Biochemist: Which surface does this nanobody cover on its target, a putative pre-16S rRNA nuclease?

The target is: MSRILAIDYGKKRTGVAVTDVLQIIANGLTTVPTHQLLDFILKYVEKEPVERIIVGHPKQMNNQESENMRNIVPFVNQLRKKIPDIPVEFVDERFTSVLAHQAMLDGGLKKKDRQNKALVDEISATIILQSYLESKKYI

The starting nanobody is: QLQLVESGGGLVQAGGSLRLSCTASGSAFAMGWFRQGPGKEREFVASINRLGSIIYYVDSVKGRFTISRDNAKNTLYLQMNSLKSEDTAVYYCAAANVVNGRVTEHWGKGTRVTVSS

A model of the two together, with the target as the first chain:
């Protein structure tokens, strides 16, 4: 058992978050250009023990995230092929951008920082990961 | 800087019990145990959040080990029952906190547990 990595997959940019070594705290890691995401993950799991990768995905077909799924599925298939020992799991990402904006306000971030799209993507990945950790405590 | 001091390690017969303690110099959001056996990489054993509402165990210790904490004393415990030779390791206390929006991770020096047959 080791770190859990979460991604908020986007067309151009992907937010990345990771847990502490005890799997209790979700923390933002970075935002990367999506075309570099596979290489980033492969390099990260060589350095850090990762037990599971969580990918945000929409729950309903009429959501804008359904179009993004056409890009996510080939990526996840490629990821599973490259690191078959690490499970890749989808989680619901509906409203993550709204929650990320609200979390920035609660954390006292300034307007300039809230308009930083890379920071917003990173916080979205953190919220996906935190929701996943909270769902595990009821299993 | 959060400091962690383990105690309670020692020599015990297989099937026996041992209780490890870890005293922290301050409060910690998350605490847990890792171990490193002879010739092995460090592995996760158990973790617990501040309220005790989230607890994880590695499968090999489930049902034999119990993690708990006393927040008033800033102390973490590991009750180890039905000990096996495979449990022989240096046991490390670990803690995680959030400082200025960043996760910080802290490690103790370890306490040795030897399980003899």
């Amino acid at each position: 058992m080791s770190r859990i990595l979460a991604i908020d997959y986007g067309k151009k940019r992907t937010g990345v978050a990771v847990t502490d070594v005890l799997q209790i705290i979700a923390n933002g890691l970075t935002t990367v250009p999506t075309h570099q995401l596979l290489d980033f993950i492969l390099k990260y799991v060589e350095k850090e023990p990762v037990e599971r990768i969580i990918v945000g995905h929409p729950k309903q077909m009429n959501n804008q995230e359904s179009e993004n799924m056409r890009n996510i599925v080939p990526f996840v298939n490629q990821l599973r092929k490259k690191i078959p020992d690490i499970p890749v799991e989808f989680v619901d990402e509906r409203f993550t951008s709204v929650l990320a904006h609200q979390a920035m306000l609660d954390g006292g971030l300034k307007k300039k920082d809230r308009q930083n799209k890379a920071l917003v993507d990173e916080i979205s990945a953190t919220i996906i990961l935190q929701s996943y950790l909270e769902s595990k405590k009821y299993i | 800087q959060l400091q962690l001091v383990e105690s309670g390690g020692g020599l015990v017969q297989a099937g026996g019990s041992l209780r490890l303690s870890c005293t922290a110099s301050g409060s910690a959001f998350a605490m847990g145990w890792f171990r490193q056996g002879p010739g092995k990489e460090r592995e996760f054993v158990a973790s617990i959040n501040r309220l005790g509402s989230i607890i994880y165990y590695v499968d090999s210790v489930k049902g034999r080990f119990t993690i708990s904490r006393d927040n008033a004393k800033n102390t973490l415990y590991l009750q180890m029952n039905s000990l096996k030779s495979e449990d022989t390791a240096v046991y490390y206390c670990a803690a995680a906190n959030v400082v200025n929006g960043r996760v910080t991770e802290h490690w103790g020096k370890g306490t040795r547990v030897t399980v003899s047959s």

Structural biologist: Mainly the largely hydrophobic target loop from D20 to I25, with M1, R3, N27 and K137 around it. Numbering runs sequentially along each chain, not by an antibody scheme. All structures and binding effects here come from computation, with nothing measured.

Biochemist: What happens with the nanobody mutations A94→Y and E105→F?

Structural biologist: The pair is predicted to bind worse, so the start remains our reference, the best design so far. In CDR3, binder E105 forms a salt bridge with target R3 and a hydrogen bond to the V21 backbone, while A94 grazes target L22. Phenylalanine can make neither polar interaction, and tyrosine may crowd the loop, but the variant cannot be placed reliably.

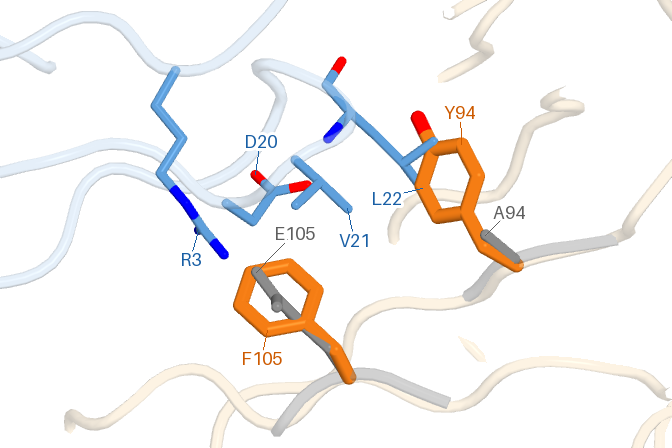
E105→F and A94→Y overlaid on the reference pose, with old side chains gray, new ones orange, and target R3, D20, V21 and L22 blue. In every panel, a dashed line is a polar contact in that particular model; the description keeps to bonds found in a majority of the models.

Biochemist: And L51→D with E105→L?

Structural biologist: Predicted binding is reduced. Binder L51, in CDR2, has no lasting target contact. Leucine at 105 removes a negative charge near target D20 but also forfeits the R3 salt bridge. I suspect that loss, though the mutations come together and the new pose is uncertain.

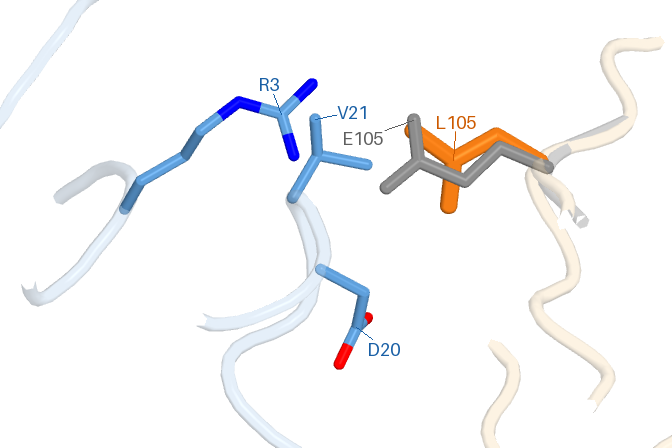
E105→L overlaid on the reference pose, beside target R3, D20 and V21.

Biochemist: What about S47→I and V103→L?

Structural biologist: That variant ranks worse. Binder S47 hydrogen-bonds to the backbone of target L22, and V103 rests against target I25 and N27. Isoleucine lacks the hydroxyl, and leucine branches differently from valine. Without a dependable pose, either could be responsible.

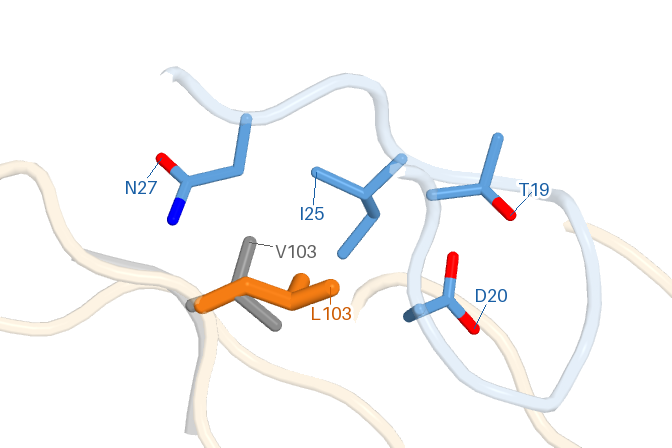
V103→L overlaid on the reference pose, near target T19, D20, I25 and N27.

Biochemist: How do F29→V and R102→Y fare?

Structural biologist: Predicted binding is far stronger, and this becomes the reference. In CDR1, F29 touches target I24 and I25; valine keeps only I25, while neighbouring binder A30 gains contact with target L22. Position 102 just brushes target N27 either way. Perhaps the smaller side chain lets CDR1 settle closer, though this step alone cannot divide the credit.

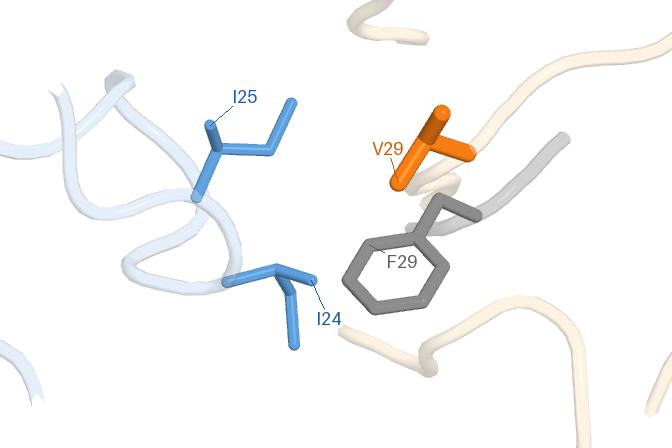
F29→V beside target I24 and I25.

Biochemist: What do V29→Y and N49→Y do?

Structural biologist: They are predicted to impair binding severely. In the reference, binder V29 meets target I25 and binder N49 meets target I24. Two large rings may not fit against these adjacent isoleucines, but no trustworthy pose emerges to confirm it.

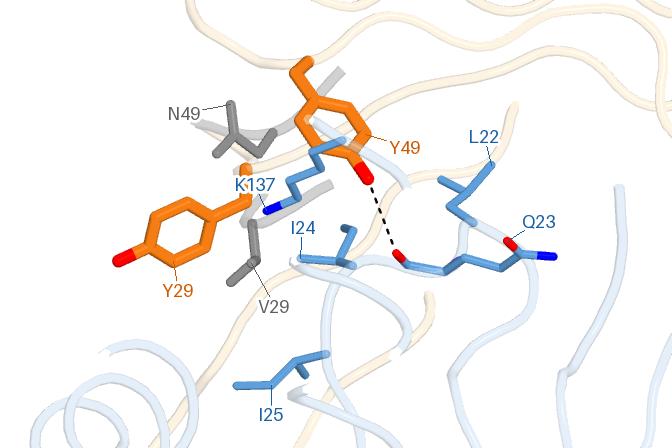
N49→Y and V29→Y with target L22, Q23, I24, I25 and K137.

Biochemist: And G32→L with Y56→Q?

Structural biologist: This ranks far worse. Binder Y56 lies against target M1, Q23 and I24 and hydrogen-bonds to the L133 backbone, while G32 skims target L22. Glutamine gives up the broad aromatic face, and leucine adds bulk where there may be no room. Both explanations are tentative, since the variant's placement is unresolved.

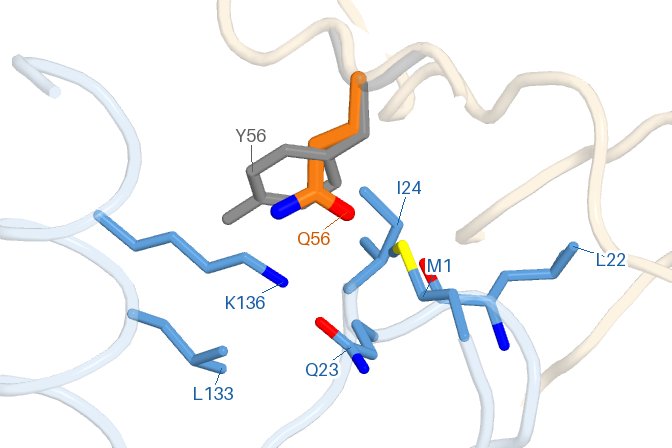
Y56→Q overlaid on the reference pose, with target residues including M1, Q23, I24 and L133.

Biochemist: What about Y102→R alone, restoring the arginine?

Structural biologist: Predicted binding is essentially unchanged, and the reference keeps tyrosine. Either residue makes only glancing contact with target N27. That points to F29→V as the source of the earlier gain.

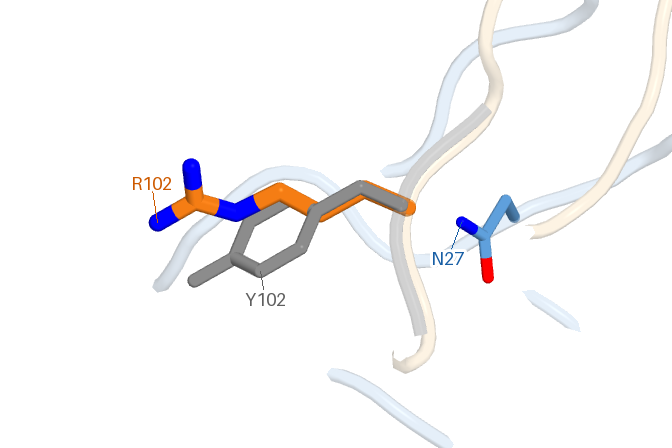
Y102→R beside target N27.

Biochemist: How about V29→T with Y102→A?

Structural biologist: This design is predicted to bind better, and both mutations carry forward. Threonine, branched and sized like valine, keeps the contact with target I25, and alanine still hardly reaches target N27. Elsewhere, binder framework residue F44 gains contact with target L22. The contacts at the mutated sites don't explain the gain, and neither mutation can claim it alone.

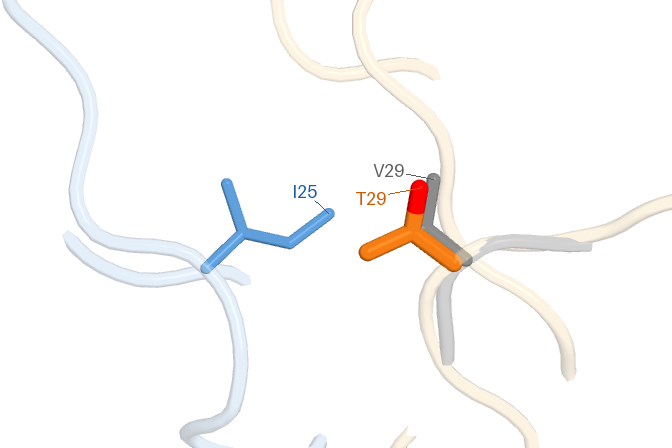
V29→T beside target I25.

Biochemist: What does G101→S do?

Structural biologist: Predicted binding is much weaker. Binder G101, in CDR3, hydrogen-bonds through its backbone to target N27, and with serine there is no convincing pose. Glycine may allow a backbone shape or close approach that even a small side chain disrupts.

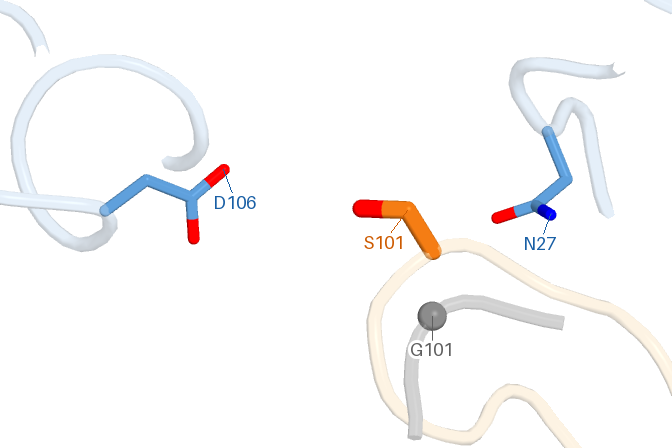
G101→S overlaid on the reference pose, with target N27 and D106.

Biochemist: And A95→Y together with G101→T?

Structural biologist: That ranks far worse too. Binder A95, at the base of CDR3, has only marginal contact with target L22, and the new contacts cannot be assigned. The result fits a need for glycine at 101, although the bulky tyrosine could contribute.

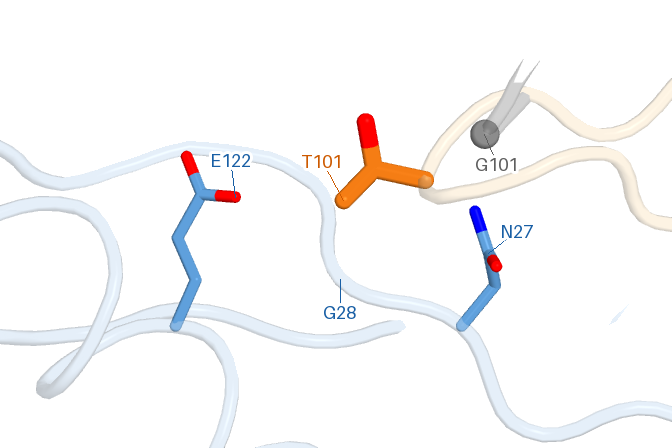
G101→T overlaid on the reference pose, with target N27, G28 and E122.

Biochemist: What comes of N49→D and I55→T?

Structural biologist: Predicted binding stays about level, so neither is kept. Aspartate, shaped much like asparagine, still touches target I24, and position 55 makes no consistent contact with either side chain. Binder I54 loses its contact with I24, apparently at little net cost.

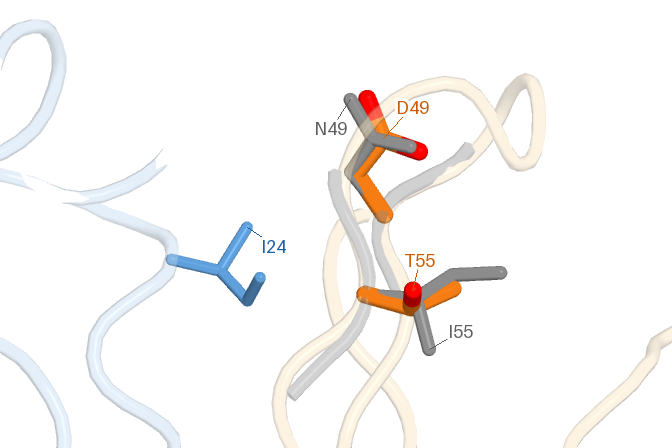
N49→D and I55→T near target I24.

Biochemist: And V103→I?

Structural biologist: Predicted binding is improved, giving a new reference. Going into this step, binder V103 touches target D20 and N27. Isoleucine retains those and adds V18, T19 and I25. Its extra carbon plausibly fills space where the target's strands meet the loop, while preserving valine's branching near the backbone.

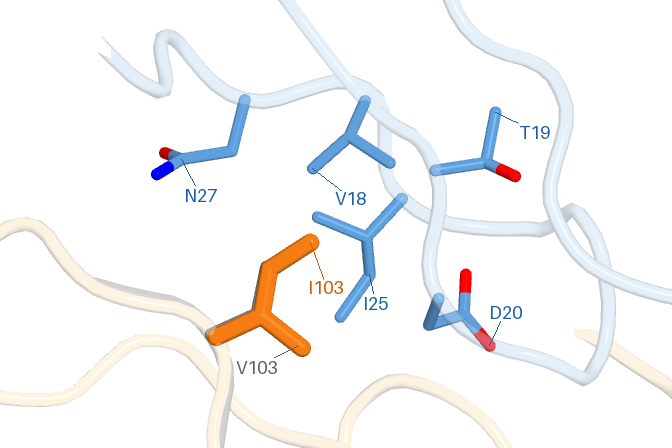
V103→I among target V18, T19, D20, I25 and N27.

Biochemist: What about A30→F with E105→V?

Structural biologist: The pair is predicted to bind much worse. Binder A30 nestles against target L22 and I24, where phenylalanine may be too large, and valine cannot replace the salt bridge to target R3. The variant has no reliable pose. Every replacement of E105 accompanies another mutation, so its importance remains an inference.

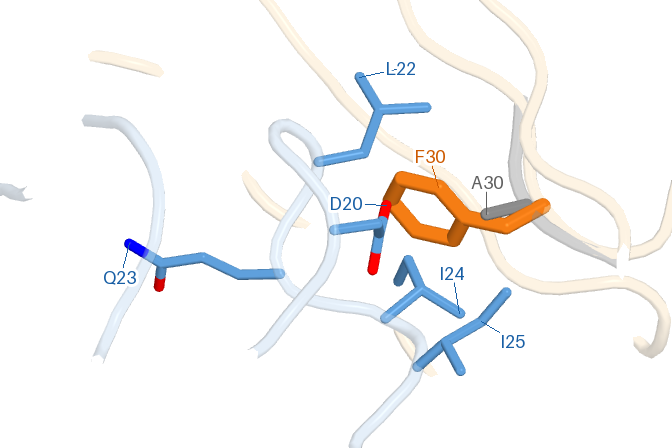
A30→F overlaid on the reference pose, by target D20 and L22 through I25.

Biochemist: How does T29→W compare?

Structural biologist: It ranks worse. Tryptophan contacts target I25 just as threonine does, gaining no new partner for its bulk. The contacts alone don't explain the drop, but it agrees with valine outranking phenylalanine here.

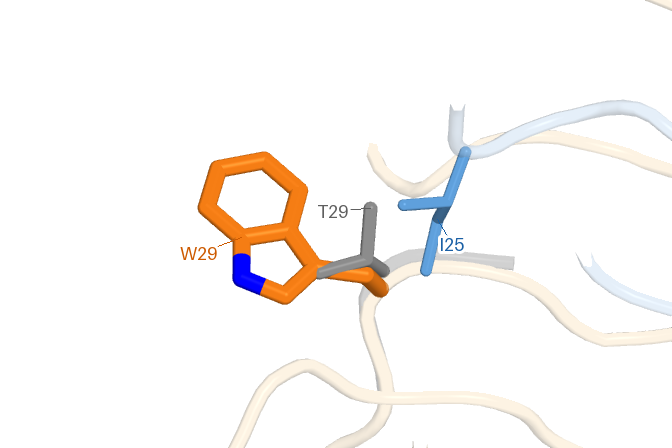
T29→W beside target I25.

Biochemist: And S47→D?

Structural biologist: Predicted binding is sharply reduced. Binder S47 sits against target L22 and I24 and hydrogen-bonds to the L22 backbone. With aspartate, the nanobody adopts a different pose, and residue 47 meets the target's F95 and V98 instead. A charged group that cannot donate a hydrogen bond probably suits the original hydrophobic site poorly.

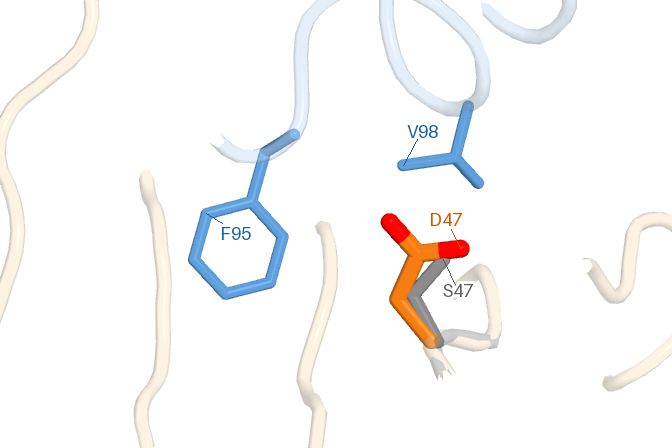
S47→D with target F95 and V98, the old binder overlaid on the new pose.

Biochemist: Which design ranks best overall?

Structural biologist: The one carrying F29→T, R102→A and V103→I. It is predicted to bind far better than the start, with a confidently modelled interface.

Its sequence is: QLQLVESGGGLVQAGGSLRLSCTASGSATAMGWFRQGPGKEREFVASINRLGSIIYYVDSVKGRFTISRDNAKNTLYLQMNSLKSEDTAVYYCAAANVVNGAITEHWGKGTRVTVSS

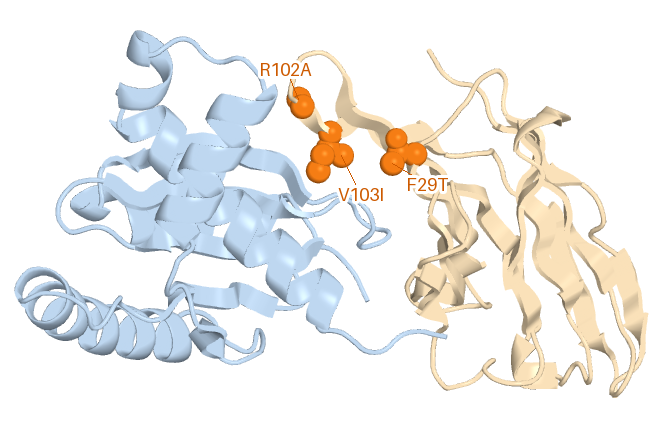
The whole final complex, with the target pale blue, the binder pale orange, and side chains that differ from the start as orange spheres.

Biochemist: So what does this target want from a binder?

Structural biologist: The predictions favor a close, mostly hydrophobic fit around its loop. Binder F34, F44, Y56 and W107 supply aromatic surfaces for target M1 and V21 through I24, while isoleucine at 103 reaches the adjoining strands. They favor a compact, branched residue at 29 and keeping the polar anchors: serine at 47, glycine at 101 and, less certainly, glutamate at 105. Position 102 is tolerant.

They argue against aromatics at 29, a negative charge at 47 and side chains at 101. Added bulk at 30, 32, 49, 94 and 95 also looks risky, though that evidence comes only from paired mutations.